# Reading the interface of a minibinder for a fimbrial protein

The target is a fimbrial protein from Escherichia, or possibly one domain of it.

Target sequence: PPPACSISGGQTIEVQFRDLIIDSIDGNYGRQKVDYELSCDSDVRDPEWNMTLSWTGTATSYNDSAIETDVPGFGIELQHDGQRFKLNEPLSINATDFSQKPKLEAVPVKAADAVLTDTTFSAYATLRVDYQ

The site consists mostly of loops and is rich in charged and polar side chains. A 90-residue minibinder meets it mainly through its third and fourth strands and nearby loops.

Starting binder sequence: MSEEYREELKKVLKEATESWEVIPSENPDALAARVRFKGMEFEAVLIGYKDRDGKTLFEPSVDVQSPEADELERILERLLEKRGLYEPPR

This is the structural model for those sequences.
């Protein structure tokens, strides 16, 4: 059977955003690396096994690749390779060579009609790895 | 992005990599390329944005999380900075 694998040993991955310029929020600006690790309970790897990465959270109403923050109209999108990473949609990853794991970036986004003021924010999501 | 920016970004790719080929990108503010660096293949994206003063800057992003990909990103950042197209975070 495939080994049991986890993200960062089950530990929380904290992503800190710098002071953001509200008018610059456009889905390109303000990118922050999500620095995660893959590990498994054995070194057994089989290229025939399908390994996927996915993430979950409370989706925004305006962007199916972004989670809600505690600030209305302001969300956090995940991307890989500059492309949106949709919530709950598995991304196939290399099952035998973890140096090929996708680089994930968190990017601020906002609703078209958002009225944002300077404030702090937080958001929460779960990143998971599965063999299939 | 303008043709002038595209040509500058191509010069950065040429300086940073052993070989490179522009690939399609759905983001009109980005230039994506398949590159060869230290004998390995990566996909790199140079993603444009406007700073507070309206100046166009670019941030590189390489498709995998590995030490060689990180090194390539640092090289791209330095080359972009020399051209006034990247500013390090404070």
């Amino acid at each position: 059977p495939p080994p049991a694998c986890s993200i960062s040993g089950g530990q929380t991955i904290e992503v800190q955003f710098r002071d953001l310029i509200i008018d610059s929020i456009d889905g390109n600006y303000g990118r922050q690396k999500v620095d995660y690790e893959l590990s498994c309970d054995s070194d057994v790897r089989d290229p025939e096994w399908n390994m996927t990465l996915s993430w979950t959270g409370t989706a925004t109403s305006y962007n199916d690749s972004a989670i809600e923050t505690d600030v209305p109209g302001f969300g956090i999108e995940l991307q890989h390779d500059g492309q949106r990473f949709k919530l709950n949609e598995p991304l196939s990853i290399n099952a035998t060579d973890f140096s090929q794991k996708p680089k994930l970036e968190a990017v601020p986004v906002k609703a078209a009609d958002a009225v944002l003021t300077d404030t702090t924010f937080s958001a929460y999501a779960t990143l998971r790895v599965d063999y299939q | 992005m303008s043709e002038e920016y595209r040509e500058e970004l191509k010069k950065v790719l040429k300086e940073a990599t052993e070989s490179w080929e522009v690939i399609p990108s759905e983001n009109p503010d980005a230039l994506a390329a398949r590159v060869r660096f230290k004998g390995m293949e990566f996909e790199a994206v140079l993603i444009g944005y406007k700073d507070r003063d309206g100046k166009t800057l670019f941030e590189p992003s390489v498709d995998v999380q590995s030490p060689e990909a990180d090194e390539l990103e640092r090289i791209l950042e330095r080359l972009l900075e020399k051209r006034g197209l990247y500013e390090p975070p404070r």

All structures and outcomes here are computed predictions, and none comes from an experiment. Each step edits the binder and is compared with the best design so far. Residues belong to the binder unless identified as the target's.

## Step 1. p.Glu43Asn and p.Gln65Tyr

Glu43, on strand 3, lies near the like-charged target Asp81. Gln65, in a loop, rests against target Lys33, Lys101 and Lys103 and hydrogen-bonds to target Asp35 and the Tyr36 backbone. What do asparagine and tyrosine do here?

Result: The pair is computed to be favorable and is carried forward. Asn43 hydrogen-bonds to target Asp81. Tyr65 lies against target Tyr36, Lys101, Pro102 and Lys103 and hydrogen-bonds to the target backbone at Val34 and Leu104, while Asp70 loses its salt bridge to target Lys33. Reduced repulsion and aromatic packing may both contribute.

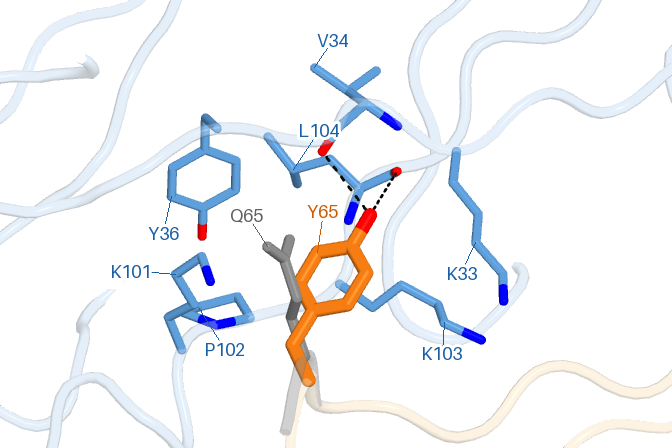
The edit p.Gln65Tyr near target Val34, Tyr36, Pro102 and Leu104, with the old side chain gray, the new one orange and target residues blue. Only one of the repeated predictions is pictured each time, with dashes for its possible hydrogen bonds; a bond that most other predictions lack is treated as absent in the text.

## Step 2. p.Ser66Thr and p.Arg90Gln

Loop residue Ser66 only grazes target Ser99 and Gln100, as the terminal Arg90 does target Arg18. How do edits at these margins fare?

Result: Predicted binding is stronger, and both edits stay. Thr66 remains marginal, and Gln90 has no lasting contact. Val62 gains a backbone hydrogen bond to target Lys103, Glu59 no longer sits close to target Glu105, and Asn43 loses contact with target Asp81. The edited residues' own contacts do not explain the gain.

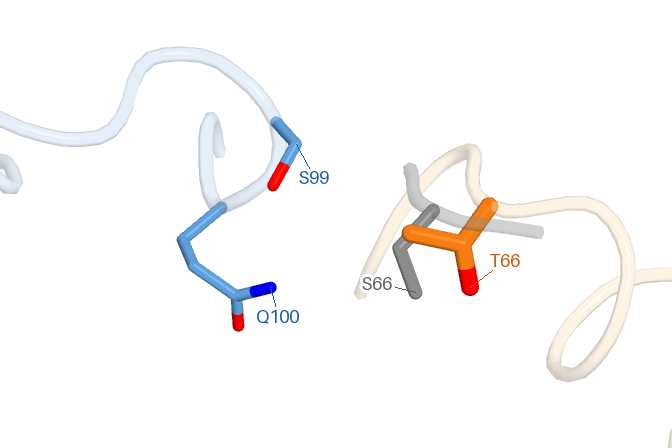
The edit p.Ser66Thr beside target Ser99 and Gln100.

## Step 3. p.Val64Tyr and p.Tyr65Val

Val64 leans on target Gln100, while Tyr65 bridges the target stretches around Val34 and Pro102. What happens when these loop neighbors trade side chains?

Result: The variant ranks far worse, with no reliable bound structure, and is dropped. A tyrosine one position earlier probably cannot reach the same partners.

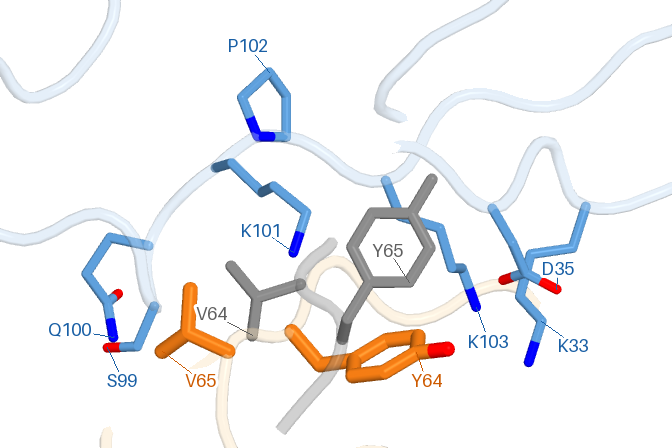
The edits p.Val64Tyr and p.Tyr65Val, laid onto the earlier pose near target Lys33, Gln100 and Lys103.

## Step 4. p.Asn27Asp and p.Tyr65Gln

Loop residue Asn27 hydrogen-bonds to target Asn28, and Tyr65 to the target backbone. What follows from an acid at 27 and a return to glutamine at 65?

Result: This is predicted to be very harmful and is not kept. The binder cannot be placed with confidence. Aspartate lacks asparagine's hydrogen-bond donor and glutamine lacks the ring, so either loss could matter.

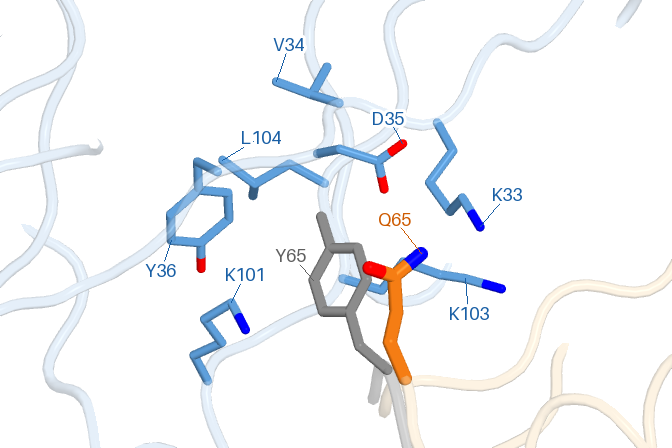
The edit p.Tyr65Gln, overlaid on the earlier pose near target Val34, Tyr36 and Leu104.

## Step 5. p.Glu59Asp and p.Tyr65Trp

Glu59, on strand 4, lies against target Arg31, and Tyr65's contacts include target Tyr36 and Pro102. How do a shorter acid and a larger ring compare?

Result: Predicted binding is much weaker, so neither stays. Asp59 still meets target Arg31. Trp65 touches target Asp35 and the nearby lysines but loses target Tyr36, Pro102 and the backbone bonds to Val34 and Leu104. The indole may be a poor fit for tyrosine's space.

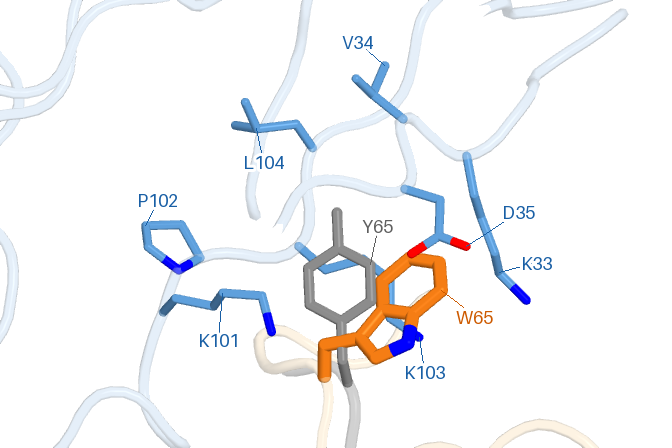
The edit p.Tyr65Trp among target Lys33, Asp35, Lys101 and Lys103.

## Step 6. p.Ile47Phe and p.Tyr65Met

Ile47, on strand 3, contacts target Asn28 and Arg31, while Tyr65 sits against target Tyr36. What do two nonpolar replacements bring?

Result: The design ranks worse and is set aside. Phe47 also reaches target Gly82. Met65 keeps target Tyr36 and the lysines but lacks tyrosine's side-chain hydrogen bonds. Bonds from Asp29 to target Asn28 and Val62 to target Lys103 also disappear, and these losses plausibly outweigh the added contacts.

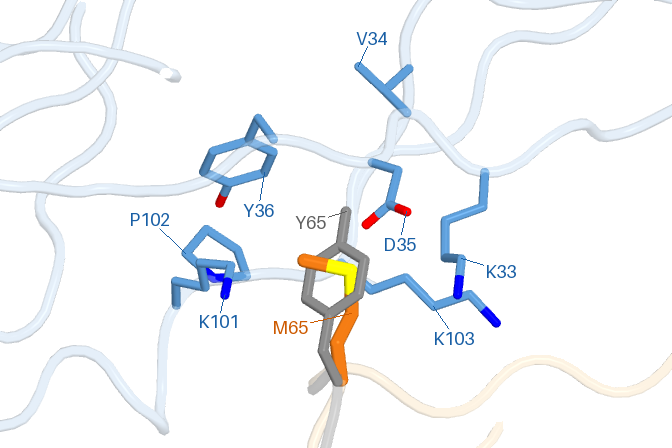
The edit p.Tyr65Met among target Lys33, Tyr36, Lys101 and Lys103.

## Step 7. p.Val45Phe and p.Glu59Met

Val45, on strand 3, scarcely reaches target Asp81 and Gly82, and Glu59 adjoins target Arg31. What is the effect of more hydrophobic surface?

Result: The edits are expected to hurt and are discarded. Phe45 presses on target Asp81 and Gly82, and Met59 retains target Arg31, but Val64 loses target Gln100 and Tyr65 loses target Lys33. Added bulk may shift the binder's loop.

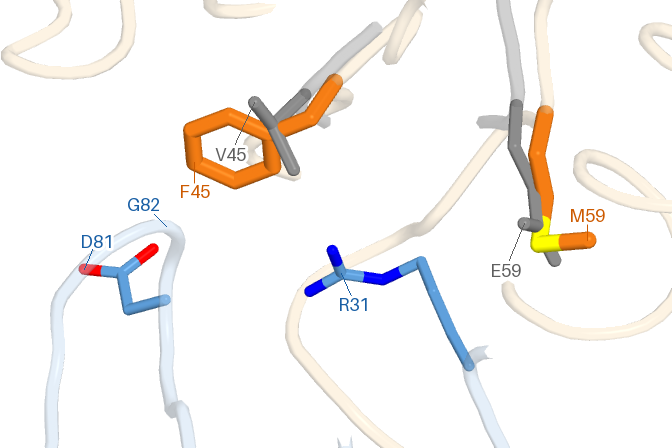
The edits p.Val45Phe and p.Glu59Met with target Arg31, Asp81 and Gly82.

## Step 8. p.Tyr65Gly and p.Thr66Gly

Tyr65 lies along target Lys101 to Lys103, whereas Thr66 just brushes target Ser99 and Gln100. What if both side chains go?

Result: Their removal is computed to be strongly unfavorable and is rejected. No dependable pose emerges. Adjacent glycines probably loosen the loop as well as removing its packing.

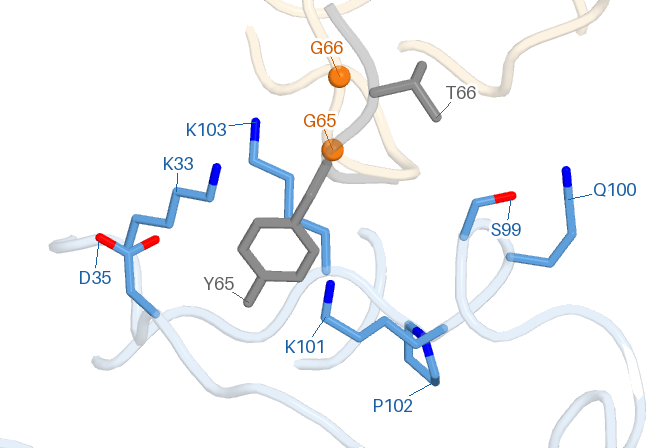
The edits p.Tyr65Gly and p.Thr66Gly near target Lys33, Ser99, Gln100 and Lys103.

## Step 9. p.Ile47His and p.Thr56Val

Ile47 rests on target Asn28 and Arg31, while Thr56, on strand 4, has no regular target partner. How do histidine and valine fare?

Result: They rank far worse and are dropped. His47 keeps the packing and adds a hydrogen bond to target Arg31, and Val56 stays out of contact. Elsewhere, Asp29 loses its bond to target Asn28, Tyr65 loses target Lys33, and Glu73 nears the like-charged target Glu105. The new bond apparently cannot offset these changes.

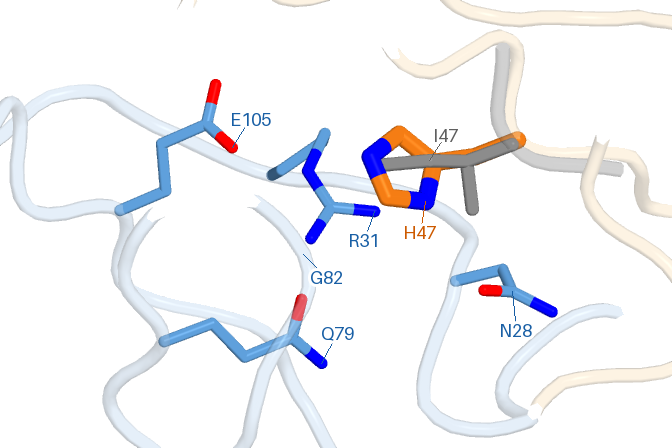
The edit p.Ile47His near target Asn28, Arg31 and Glu105.

## Step 10. p.Glu59Phe and p.Glu73Met

Glu59 touches target Arg31, and Glu73, on helix 2, forms a salt bridge with target Lys103. What if both acids become nonpolar?

Result: The pair is expected to hurt greatly and is not retained. The modelled placement is uncertain. Methionine cannot form the salt bridge, a plausible cost, though the bulk of Phe59 may also matter.

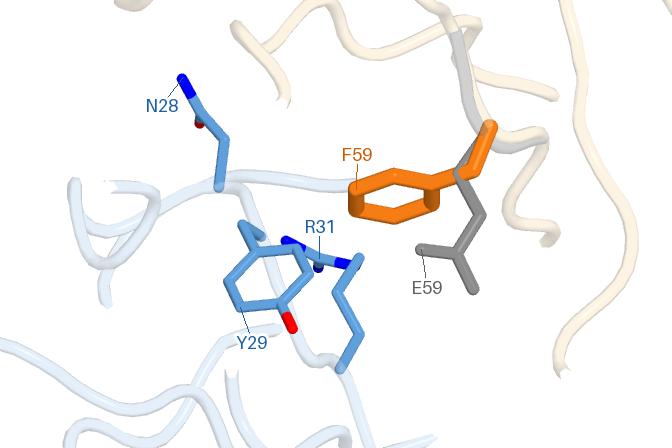
The edit p.Glu59Phe, superimposed on the earlier pose near target Asn28, Tyr29 and Arg31.

## Step 11. p.Lys50Leu and p.Tyr65Phe

Lys50, on strand 3, makes a backbone hydrogen bond to target Ser24. Tyr65 bonds to the backbone of target Val34 and Leu104. What comes of removing a charge and a hydroxyl?

Result: Predicted binding is far weaker, without a trustworthy pose, and neither edit stays. Leucine can still make backbone bonds, so suspicion falls on the missing hydroxyl, but this pair does not isolate it.

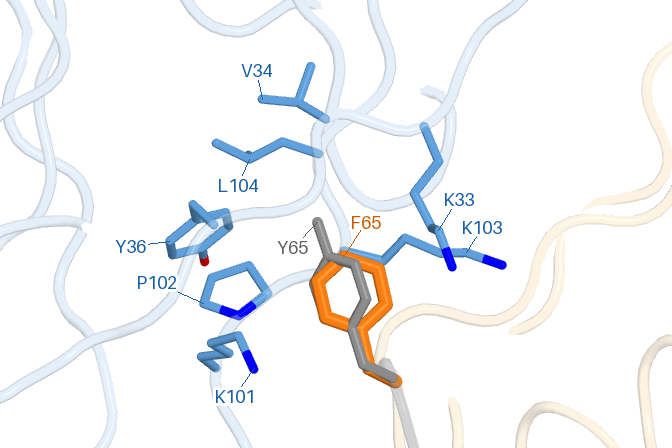
The edit p.Tyr65Phe beside target Val34, Tyr36 and Leu104.

## Step 12. p.Glu26Ile and p.Arg52Lys

In the binder's loops, Glu26 skims target Gln83 and Arg52 lies against target Ile21. How do isoleucine and lysine compare?

Result: The combination is predicted to be severely harmful and is abandoned. No convincing complex is modelled, and the earlier contacts do not explain so large an effect.

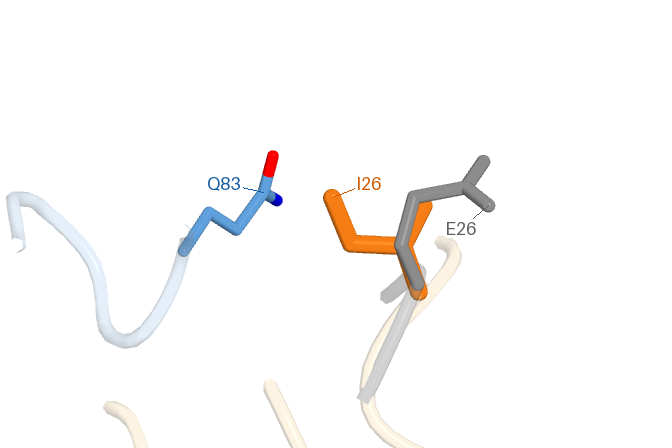
The edit p.Glu26Ile, laid onto the earlier pose beside target Gln83.

## Step 13. p.Ile47Val and p.Val64Glu

Ile47 meets target Asn28 and Arg31, and Val64 meets target Gln100. What happens when the first shrinks and the second gains a charge?

Result: The variant ranks far worse and is left behind, its pose unresolved. Reduced packing at 47 or a partly buried charge at 64 could be responsible.

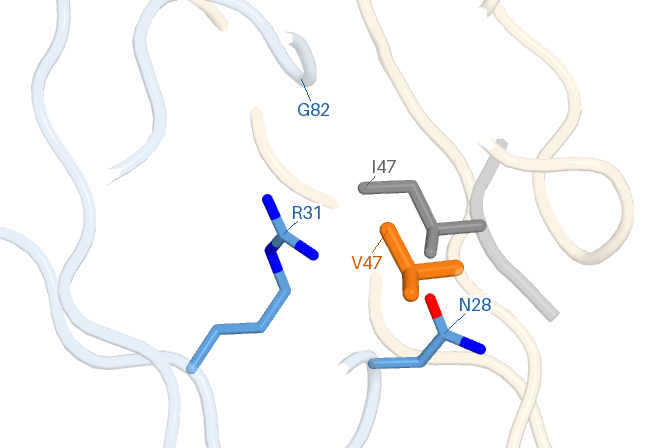
The edit p.Ile47Val near target Asn28, Arg31 and Gly82.

## Step 14. p.Ile47Phe and p.Tyr65Gln

Ile47 again starts against target Asn28 and Arg31, and Tyr65 against target Tyr36 and Pro102. How does phenylalanine fare with glutamine as its companion?

Result: This pairing is computed to be highly unfavorable and is dropped. Phe47 adds target Gly82, Asp29 loses its bond to target Asn28, and Gln65 packs against only target Lys33 and Lys103. Step 6 differs only at 65 and suffers less, suggesting that methionine's broader packing suits this spot better than glutamine's.

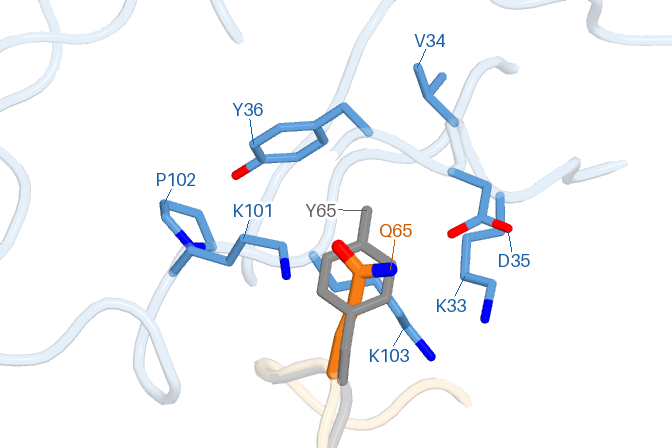
The edit p.Tyr65Gln among target Lys33, Tyr36 and Lys103.

## Step 15. p.Arg52Glu and p.Asp63Asn

Arg52 contacts target Ile21. Loop residue Asp63 pairs backbone to backbone with target Lys103 and sits near target Asp81. What follows from reversing one charge and neutralizing the other?

Result: The edits are predicted to be helpful, and both are carried forward. Glu52 still contacts target Ile21. Asn63 keeps the backbone bond with nearly the same shape but no negative charge beside target Asp81. Relief of that repulsion is the likely reason, though the edits come together.

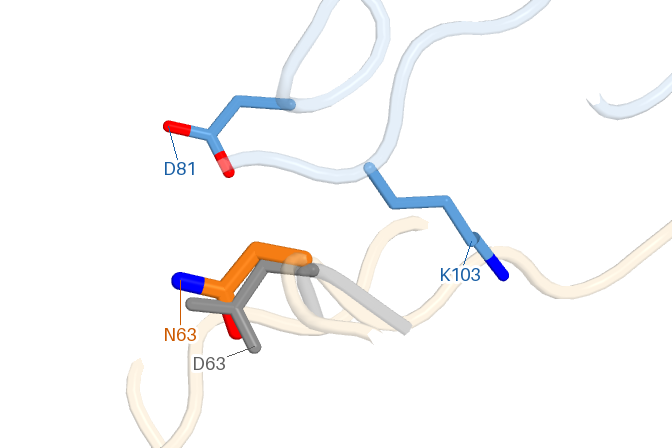
The edit p.Asp63Asn with target Asp81 and Lys103.

## Step 16. p.Glu26Arg and p.Asn63His

Glu26 lightly touches target Gln83 and Arg84, and Asn63 holds the backbone of target Lys103. What do arginine and histidine change?

Result: Predicted binding is much weaker, with no settled pose, so neither is adopted. Arg26 might repel target Arg84, or His63 might crowd the backbone pairing.

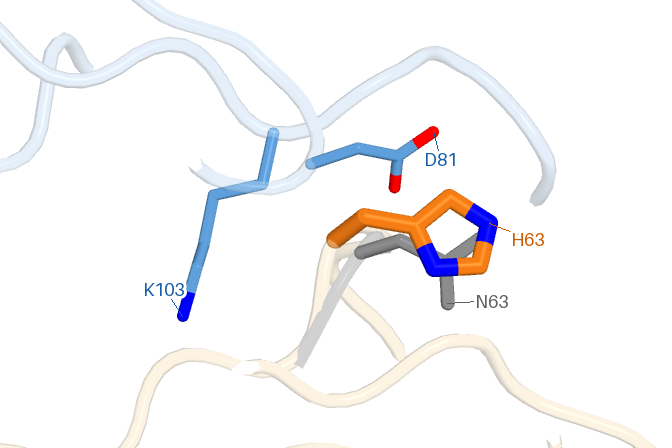
The edit p.Asn63His, overlaid on the earlier pose near target Asp81 and Lys103.

## Step 17. p.Ile47Lys and p.Asn63Arg

Ile47 adjoins target Asn28 and Arg31, and Asn63 bonds to target Lys103, with target Asp81 nearby. How do positive charges fare here?

Result: They are expected to hurt badly and are discarded. No reliable arrangement emerges. Repulsion from target Arg31 and Lys103 is plausible, as is crowding.

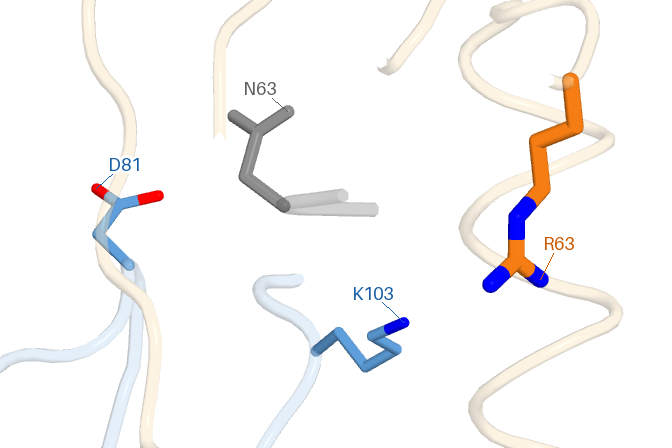
The edit p.Asn63Arg, placed on the earlier pose near target Asp81 and Lys103.

## Step 18. p.Ser61Asp and p.Tyr65Trp

Ser61, on strand 4, hydrogen-bonds to target Glu105, and Tyr65 to the backbone of target Val34 and Leu104. What do aspartate and tryptophan offer?

Result: The design ranks far worse, cannot be confidently positioned and is not kept. Asp61 would probably repel target Glu105, and Trp65 may fit poorly, as suspected in step 5.

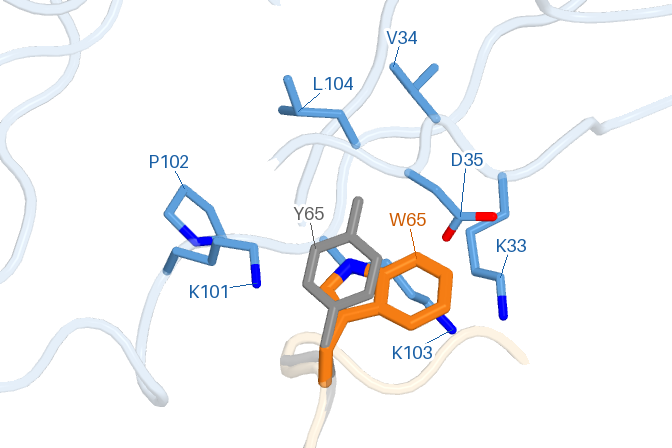
The edit p.Tyr65Trp, laid onto the earlier pose near target Val34, Pro102 and Leu104.

## Step 19. p.Glu52Arg and p.Glu59Thr

Glu52 rests on target Ile21, and Glu59 on target Arg31. What happens with arginine restored at 52 and threonine at 59?

Result: The pair is predicted to be harmless, ranking about the same, and the best design so far stands. Arg52 keeps target Ile21, Thr59 hardly reaches target Arg31, and Gln90 gains a backbone hydrogen bond to target Arg18. This hints that Asn63 drives the gain in step 15, although effects at 52 and 59 could cancel.

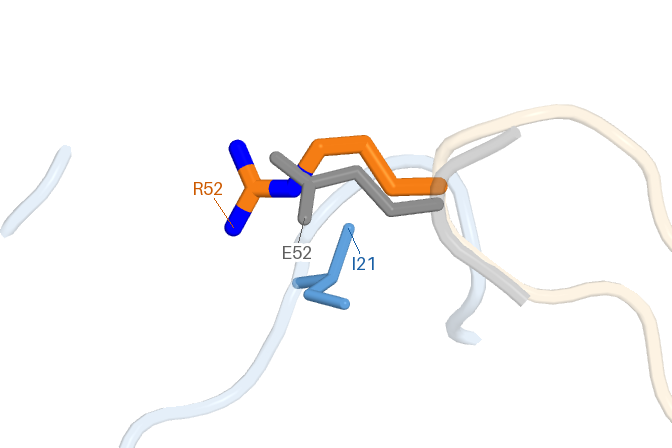
The edit p.Glu52Arg beside target Ile21.

## The final design and what this target favors

The best design overall comes from step 15 and ranks far better than the start, with a confidently predicted interface. It carries p.Glu43Asn, p.Arg52Glu, p.Asp63Asn, p.Gln65Tyr, p.Ser66Thr and p.Arg90Gln.

Final binder sequence: MSEEYREELKKVLKEATESWEVIPSENPDALAARVRFKGMEFNAVLIGYKDEDGKTLFEPSVNVYTPEADELERILERLLEKRGLYEPPQ

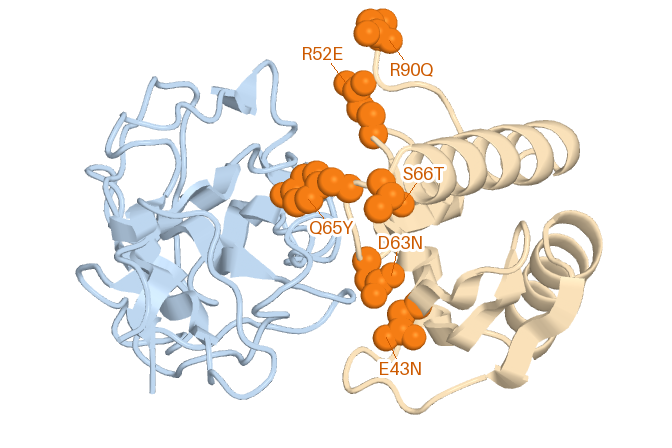
The whole final complex, with the target pale blue, the binder pale orange and side chains that differ from the start as orange spheres.

Because edits come in pairs, preferences at single positions are inferences. The predictions favor tyrosine at 65, with a ring to pack among target Tyr36, Pro102 and the lysines and a hydroxyl to reach the target backbone. They favor isoleucine at 47 against target Asn28 and Arg31, and compact valines at 45 and 64. Neutral amides at 43 and 63 appear to suit the surroundings of target Asp81.

The favored design also keeps a polar network: Asn27 and Asp29 with target Asn28, Ser61 with target Glu105, Glu73 with target Lys103, and backbone bonds from positions 48, 50, 62 and 63. Position 52 seems to accept a long side chain of either charge, and 59 may tolerate threonine. The predictions argue against replacing Tyr65, even with another aromatic, against large hydrophobic side chains at 45, 47 or 59, and against placing like charges beside the target's charged residues.